# Fitting a helical minibinder to a DUF1579 protein

How can a helix grip a surface made mostly of strands, where greasy side chains lie among hydroxyl groups and charges? Nonpolar groups need a snug fit, while any polar group that gets buried needs a partner to replace the water it loses. A DUF1579 family protein from Endozoicomonas poses this problem to a 65-residue minibinder.

Target sequence: MLWQNVLRTFVGEFRVQSHIYRDNEKCTFPGVQTGALVNNGRGVMAQYIANSAEAEPVRMQGMLTYNSSKSRFECAWAGSNVEGIVYYHGQLENEKLVLSQATSDSDRRVMTTEFLDDDHFNVLLNPGMTFPDYQSVSEFSRL

Starting binder: MSADLEGMTADQLIDYGFRLLREAKRLREENGPDDEEAKRLERIARQAAQQAQFYLMLGDDARDR

Predicted complex (target, then binder):
């Protein structure tokens, strides 16, 4: 899969359904994500918005790029209710986009994107040893 | 973010959210599927889960100041 095709998959507007699992329990919440090509098609700028009728929307912004000199994907995320920016980088592995947190710590978060078709993908977040009992899955459907 | 959720870690948020979901289930079983308090608890649980997802993705130290 060409890296340009990977970036274009994230372009558009998506309904997102997110699930957080612990043991046999699941909590599900909705969101919307938009993505647009930037940097002459070498990157995607994304905004994720979780909607709530009784609270301020929770917003995250991210950028996903392909670094040709290092032959890897690079990603950064920030959010409205948190401080700082988190960086991820990685590769396609078995046709999945595997992004690992860019940190010196051995306890890394990993985001894995499974591409189902041009209009559907899932993002699995493995949050490292800090939260060993949790898993998060977000299901994206192009609008 | 609700004042009830302020200061919680991701682990506390998820634990709180699941406790609220279990209580909502009990209320629906006792009072019927349209119980208004159950709906309120479920809404709070979703808010807790949304905030916890941020911490799971960005790191729990993004909460500390």
């Amino acid at each position: 899969m060409l890296w340009q095709n990977v970036l274009r998959t994230f372009v558009g507007e998506f309904r997102v359904q997110s699930h957080i699992y612990r043991d046999n329990e699941k909590c599900t919440f909705p969101g919307v994500q938009t993505g647009a090509l930037v940097n002459n098609g070498r990157g995607v700028m994304a905004q994720y918005i979780a909607n709530s009728a009784e609270a301020e929307p929770v917003r995250m912004q991210g950028m996903l790029t392909y670094n040709s000199s290092k032959s890897r994907f690079e990603c950064a995320w920030a959010g409205s209710n948190v401080e700082g920016i988190v960086y991820y980088h990685g590769q396609l592995e078995n046709e999945k986009l595997v992004l690992s947190q860019a940190t010196s710590d051995s306890d890394r978060r990993v985001m894995t994107t499974e591409f189902l078709d041009d209009d559907h993908f899932n993002v699995l977040l493995n949050p490292g040893m800090t939260f060993p009992d949790y898993q998060s899955v977000s299901e994206f459907s192009r609008l | 973010m609700s004042a009830d959720l302020e200061g919680m870690t991701a682990d506390q948020l998820i634990d709180y959210g699941f406790r609220l979901l279990r209580e909502a289930k009990r209320l629906r079983e006792e009072n019927g599927p349209d119980d208004e308090e159950a709906k309120r608890l479920e809404r709070i649980a979703r808010q807790a889960a949304q905030q916890a997802q941020f911490y799971l993705m960005l790191g729990d130290d993004a909460r500390d100041r």

Nothing here is measured in a lab: every structure and every outcome is a computer prediction. Mutations are always in the binder, and each mutant is built on and compared with the template, the best design so far.

## 1. R22N and Q50K

What happens with R22N in helix 1 and Q50K in helix 2? Predicted binding is weaker, so the template stays. The binder's R22 forms a salt bridge with target E25, despite lying near the target's own R22, whereas asparagine only grazes E25. K50 keeps glutamine's packing on target F29 and A50, adds V58 and hydrogen-bonds to the E56 backbone. The lost salt bridge, or a charge beside nonpolar groups, may outweigh those gains.

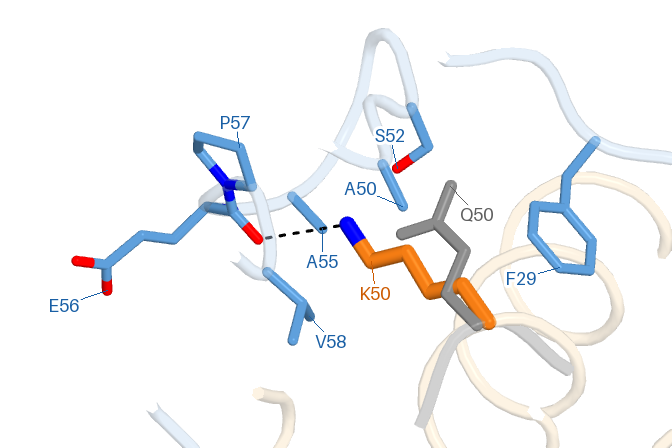
Q50K near target F29, A50, E56 and V58, with the old side chain gray, the new one orange and target residues blue. In every panel, a dashed line is a polar contact in that particular model; the discussion ignores those that don't recur across predictions.

## 2. Q53V and F54N

How do Q53V and F54N, neighbors in helix 2, fare? The mutant is predicted to bind more weakly and is set aside. V53 packs on target I20 and F29 but cannot make glutamine's hydrogen bond to S136. N54 keeps target V58 and bonds to the S80 backbone, giving up the ring's contacts with M60, N81 and V82. Both swaps plausibly mismatch their surroundings, one removing a polar partner and the other a nonpolar cover.

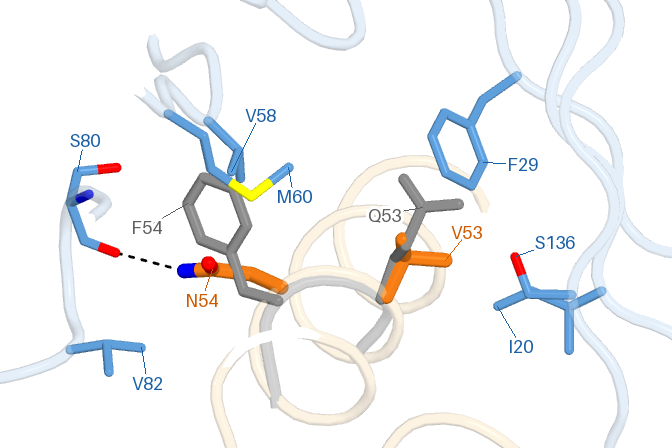
Q53V and F54N with target I20, F29, V58, M60, S80, V82 and S136.

## 3. L56M and M57I

What follows from L56M and M57I, further along helix 2? Predicted binding is stronger, and this mutant becomes the template. M56 keeps target P127, trades F131 for I20 and Y134, and adds a backbone hydrogen bond to R109. I57 retains target M60, W77 and the backbone bond to Y88, while exchanging M111 for L125. A flexible chain beside a branched one may fit this hydrophobic region better, though their contributions cannot be separated.

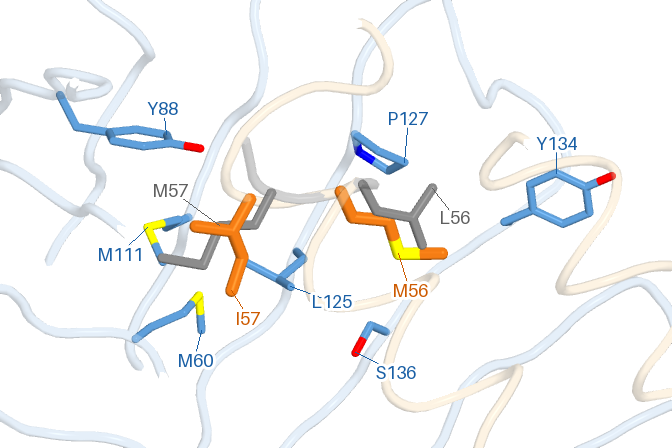
L56M and M57I with target M60, Y88, M111, L125, P127 and Y134.

## 4. F18N and I57V

What do F18N in helix 1 and I57V in helix 2 do? Predicted binding is far weaker, and neither is kept. The mutant has no reliable pose, so only the template offers clues. There, F18 lies across target R22, E25, K26 and C27, and I57 sits against M60, W77 and L125. Shrinking both probably strips nonpolar packing from two separate patches.

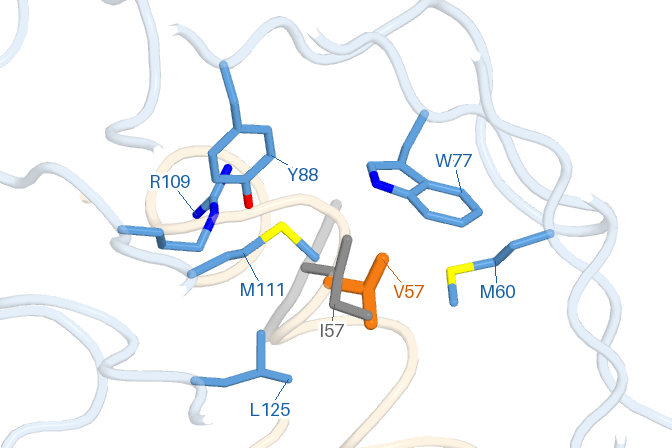
I57V, laid onto the template's pose, with target M60, W77, Y88 and L125.

## 5. G59A and R65S

What about G59A and R65S, both in loop segments? The pair is predicted to be damaging and is dropped. Position 65 has no lasting target contact either way. A59 gains a backbone hydrogen bond to target R109, which glycine only brushes, but nearby packing shifts: binder F54 trades target G79 and V82 for Y48 and R59, and binder L58 loses V86. Glycine may permit a turn that seats the end of helix 2.

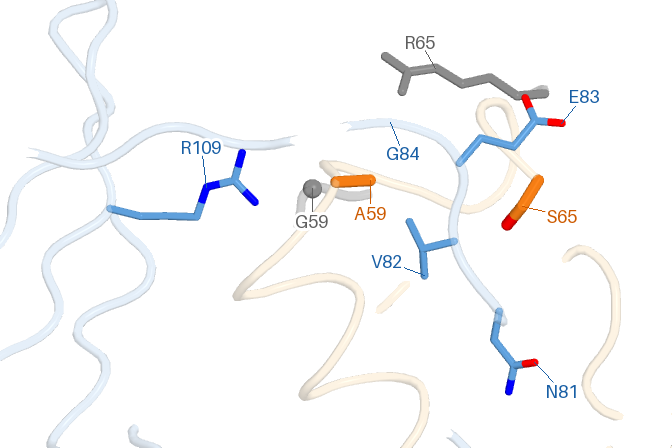
G59A and R65S with target N81, V82, E83, G84 and R109.

## 6. A49V and Q51L

How does helix 2 respond to A49V and Q51L? Both together are predicted to be tolerated, and the template stands. V49 adds target I20 to alanine's contacts with C27 and F29. L51 packs on target N81, which glutamine hardly reaches. There seems to be room for more nonpolar surface here, without a clear reward.

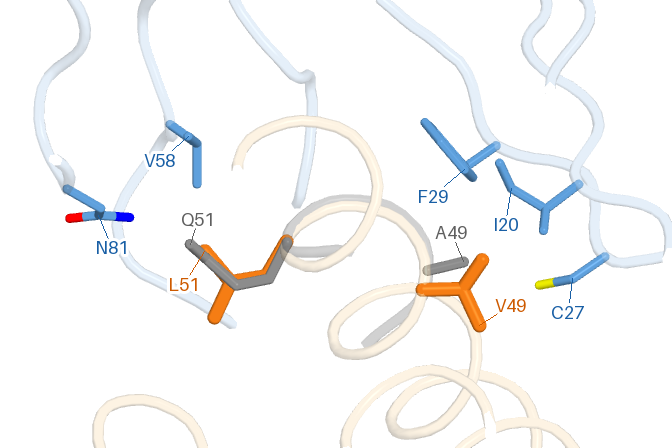
A49V and Q51L with target I20, C27, F29, V58 and N81.

## 7. R46M and I57D

What comes of R46M and I57D in helix 2? This mutant is predicted to bind far more weakly and is discarded. It cannot be placed on the target with confidence. In the template, R46 packs on target F29, which methionine could plausibly do too. Aspartate is the likelier culprit, since it would bury a charge against target M60, W77 and L125.

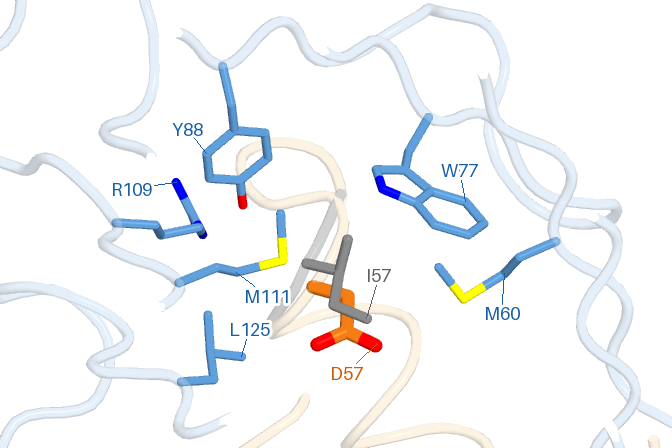
I57D with target M60, W77, Y88, R109, M111 and L125.

## 8. F54M and L58M

What is the effect of F54M and L58M, one helical turn apart? The pair is predicted to be advantageous and enters the template. M54 keeps target V58, M60 and V82 but lets go of G79. M58 keeps target M60, W77, A78 and V86, loses V82 and gains a backbone hydrogen bond to R109. Side-chain packing is no broader, so the benefit may come from flexible methionines settling more comfortably around target M60.

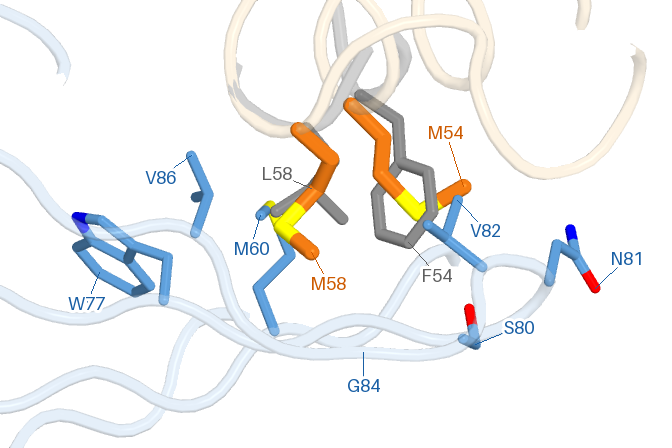
F54M and L58M with target M60, W77, V82 and V86.

## 9. D15E and G59K

Where do D15E in helix 1 and G59K in the loop after helix 2 lead? Predicted binding is much weaker, so the template is retained. No dependable pose emerges. Binder D15 forms a salt bridge with target R22, and glutamate preserves the charge with a longer reach. Lysine looks more disruptive, removing glycine's backbone freedom and bringing a positive charge near target R109, but that is an inference.

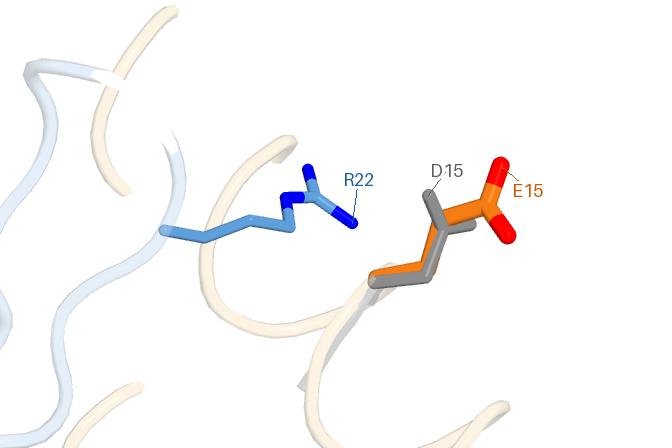
D15E, laid onto the template's pose, with target R22.

## 10. M54F and M56L

What if M54F and M56L restore two starting residues in helix 2? The mutant is predicted to bind more weakly, and the methionines stay. F54 adds target G79 and N81. L56 keeps target L125, Y134 and the backbone bond to R109, but exchanges Q135 and S136 for P127. The contacts alone do not explain the decline, although it agrees with mutants 3 and 8 in favoring methionine at one or both positions.

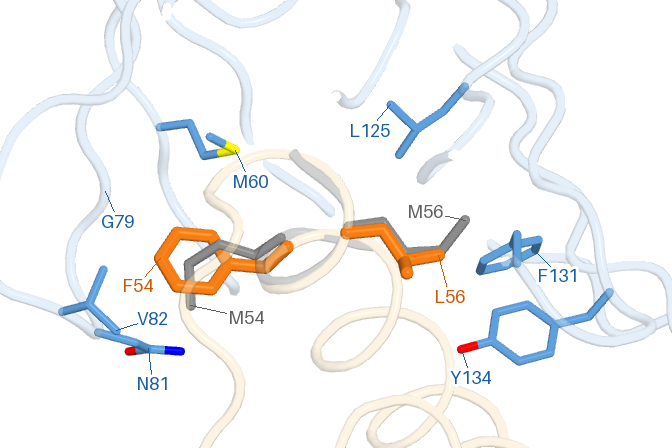
M54F and M56L with target M60, G79, N81, V82, L125 and Y134.

## 11. A10R and Q50A

How do A10R in helix 1 and Q50A in helix 2 fare? Predicted binding is stronger, and both are carried forward. Alanine 10 scarcely reaches target Y134, while arginine packs on it and hydrogen-bonds to it, despite nearing the like-charged R109. Binder A50 gives up glutamine's contacts with target A50 and S52, resting on F29 and V58 instead. Binder R46 also gains a salt bridge to target E54. The grip on the tyrosine, the smaller side chain at 50, or both may be responsible.

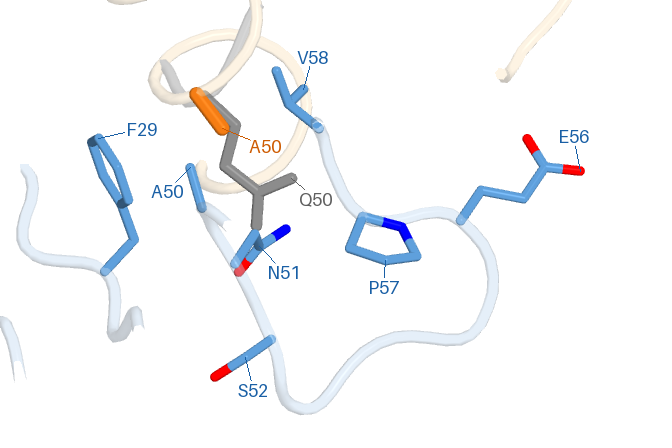
Q50A with target F29, A50, S52 and V58.

## 12. F18Q and R22H

What do F18Q and R22H do in helix 1? The combination is predicted to be severely damaging and is not adopted. Its pose is too uncertain to read. Glutamine removes the ring that covers target I20, R22, E25, K26 and C27, and the shorter, mostly neutral histidine is unlikely to keep the salt bridge to E25. Mutant 4 also lacks F18, which points toward the ring without isolating it.

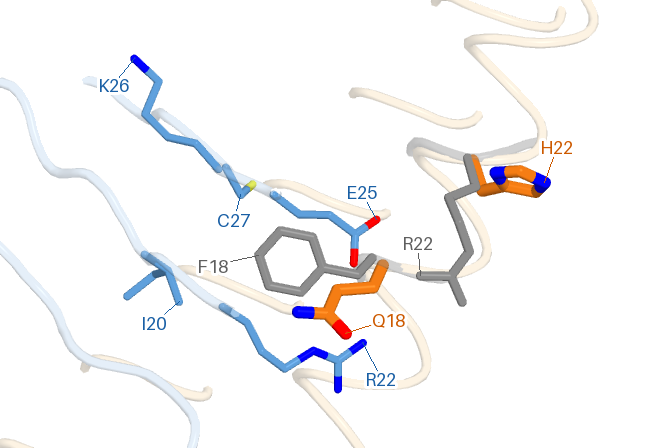
F18Q and R22H, laid onto the template's pose, with target I20, R22, E25, K26 and C27.

## 13. D15S and Q51L

What happens with D15S in helix 1 and Q51L in helix 2? Predicted binding is about the same, leaving the template in place. S15 replaces the salt bridge to target R22 with a hydrogen bond, which apparently suffices. L51 packs on target V58, which glutamine only skims, again without evident benefit.

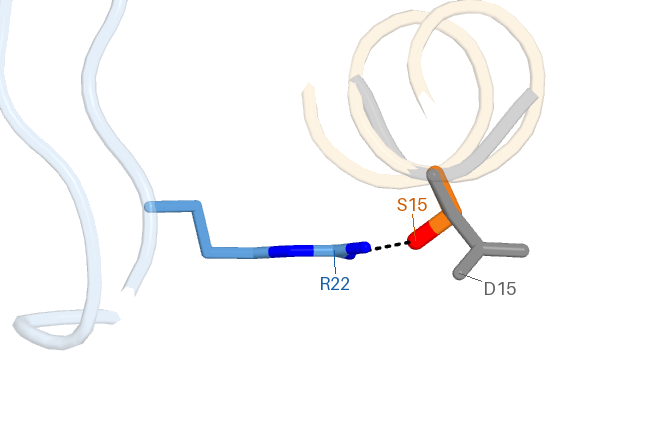
D15S with target R22.

## 14. G17V and A62G

What follows from G17V in helix 1 and A62G in helix 3? The pair is predicted to be tolerated, and the template carries on. V17 reaches target C27, where glycine makes no consistent contact. G62 loses alanine's faint touch on target V82 and E83. These contacts are probably peripheral, or their effects cancel.

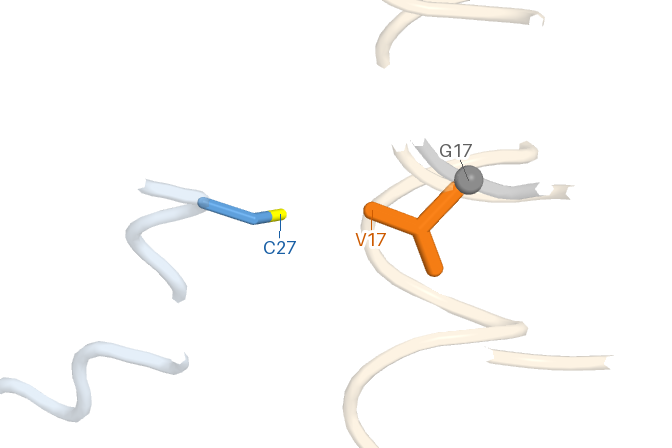
G17V with target C27.

## 15. D15S and E30A

How does D15S fare alongside E30A, also in helix 1? Predicted binding is essentially unchanged, so neither is taken up. S15 again hydrogen-bonds to target R22, and neither residue at 30 stays in touch with the target. Together with mutant 13, this suggests that position 15 can do without its charge.

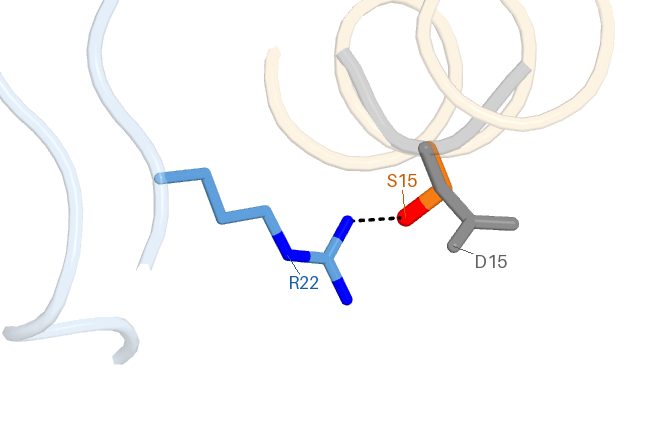
D15S beside target R22.

## 16. R46K and A49Q

What is the effect of R46K and A49Q in helix 2? The mutant is predicted to bind about as tightly as the template, which remains. K46 keeps the packing on target F29 but loses the salt bridge to E54. Q49 adds target I20 to C27 and F29, as valine does in mutant 6. The bridge seems dispensable, unless the extra packing compensates.

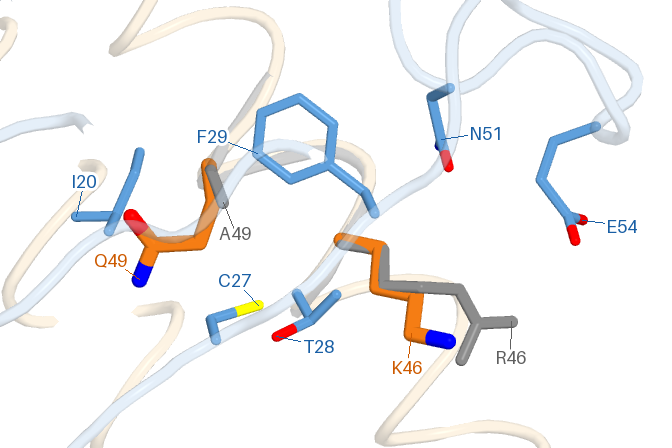
R46K and A49Q with target I20, C27, F29 and E54.

## The resulting design

The best design is mutant 11, carrying A10R, Q50A, F54M, L56M, M57I and L58M. It is predicted to bind far more tightly than the starting binder, with a confidently modelled interface.

Its sequence: MSADLEGMTRDQLIDYGFRLLREAKRLREENGPDDEEAKRLERIARQAAAQAQMYMIMGDDARDR

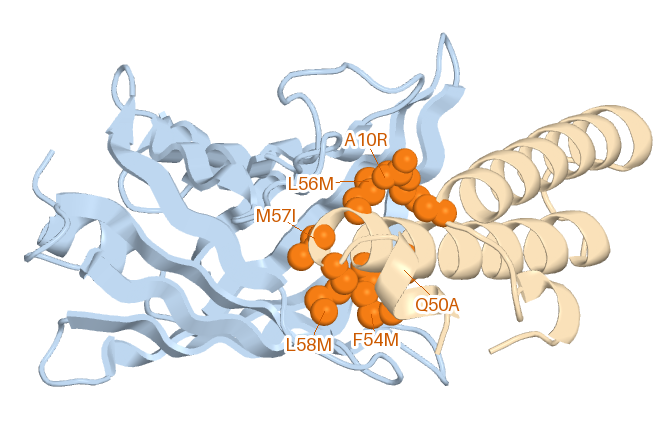
The whole final complex, with the target pale blue, the binder pale orange and side chains that differ from the start as orange spheres.

## What this target wants

Because mutations come in pairs, preferences at single positions are inferences. The predictions favor a nonpolar core at the end of binder helix 2: M54, I57 and M58 around target M60, with the latter two also on W77, and M56 against target I20 and Y134. Beside it, they favor a small residue at 50 and a polar Q53, which in the final model hydrogen-bonds to target S18, Y48, S136 and S138.

On helix 1, they favor an aromatic F18 over the target strand around C27, arginine at 22 for target E25, and arginine at 10 for target Y134. Binder position 15 accepts aspartate or serine opposite target R22, and positions 49 and 51 allow some variety.

The predictions argue against a small polar residue at 54, a charge at 57 and replacing the glycine at 59 or the ring at 18. Added contacts alone are a poor guide, since several mutants gain them with no predicted gain in binding.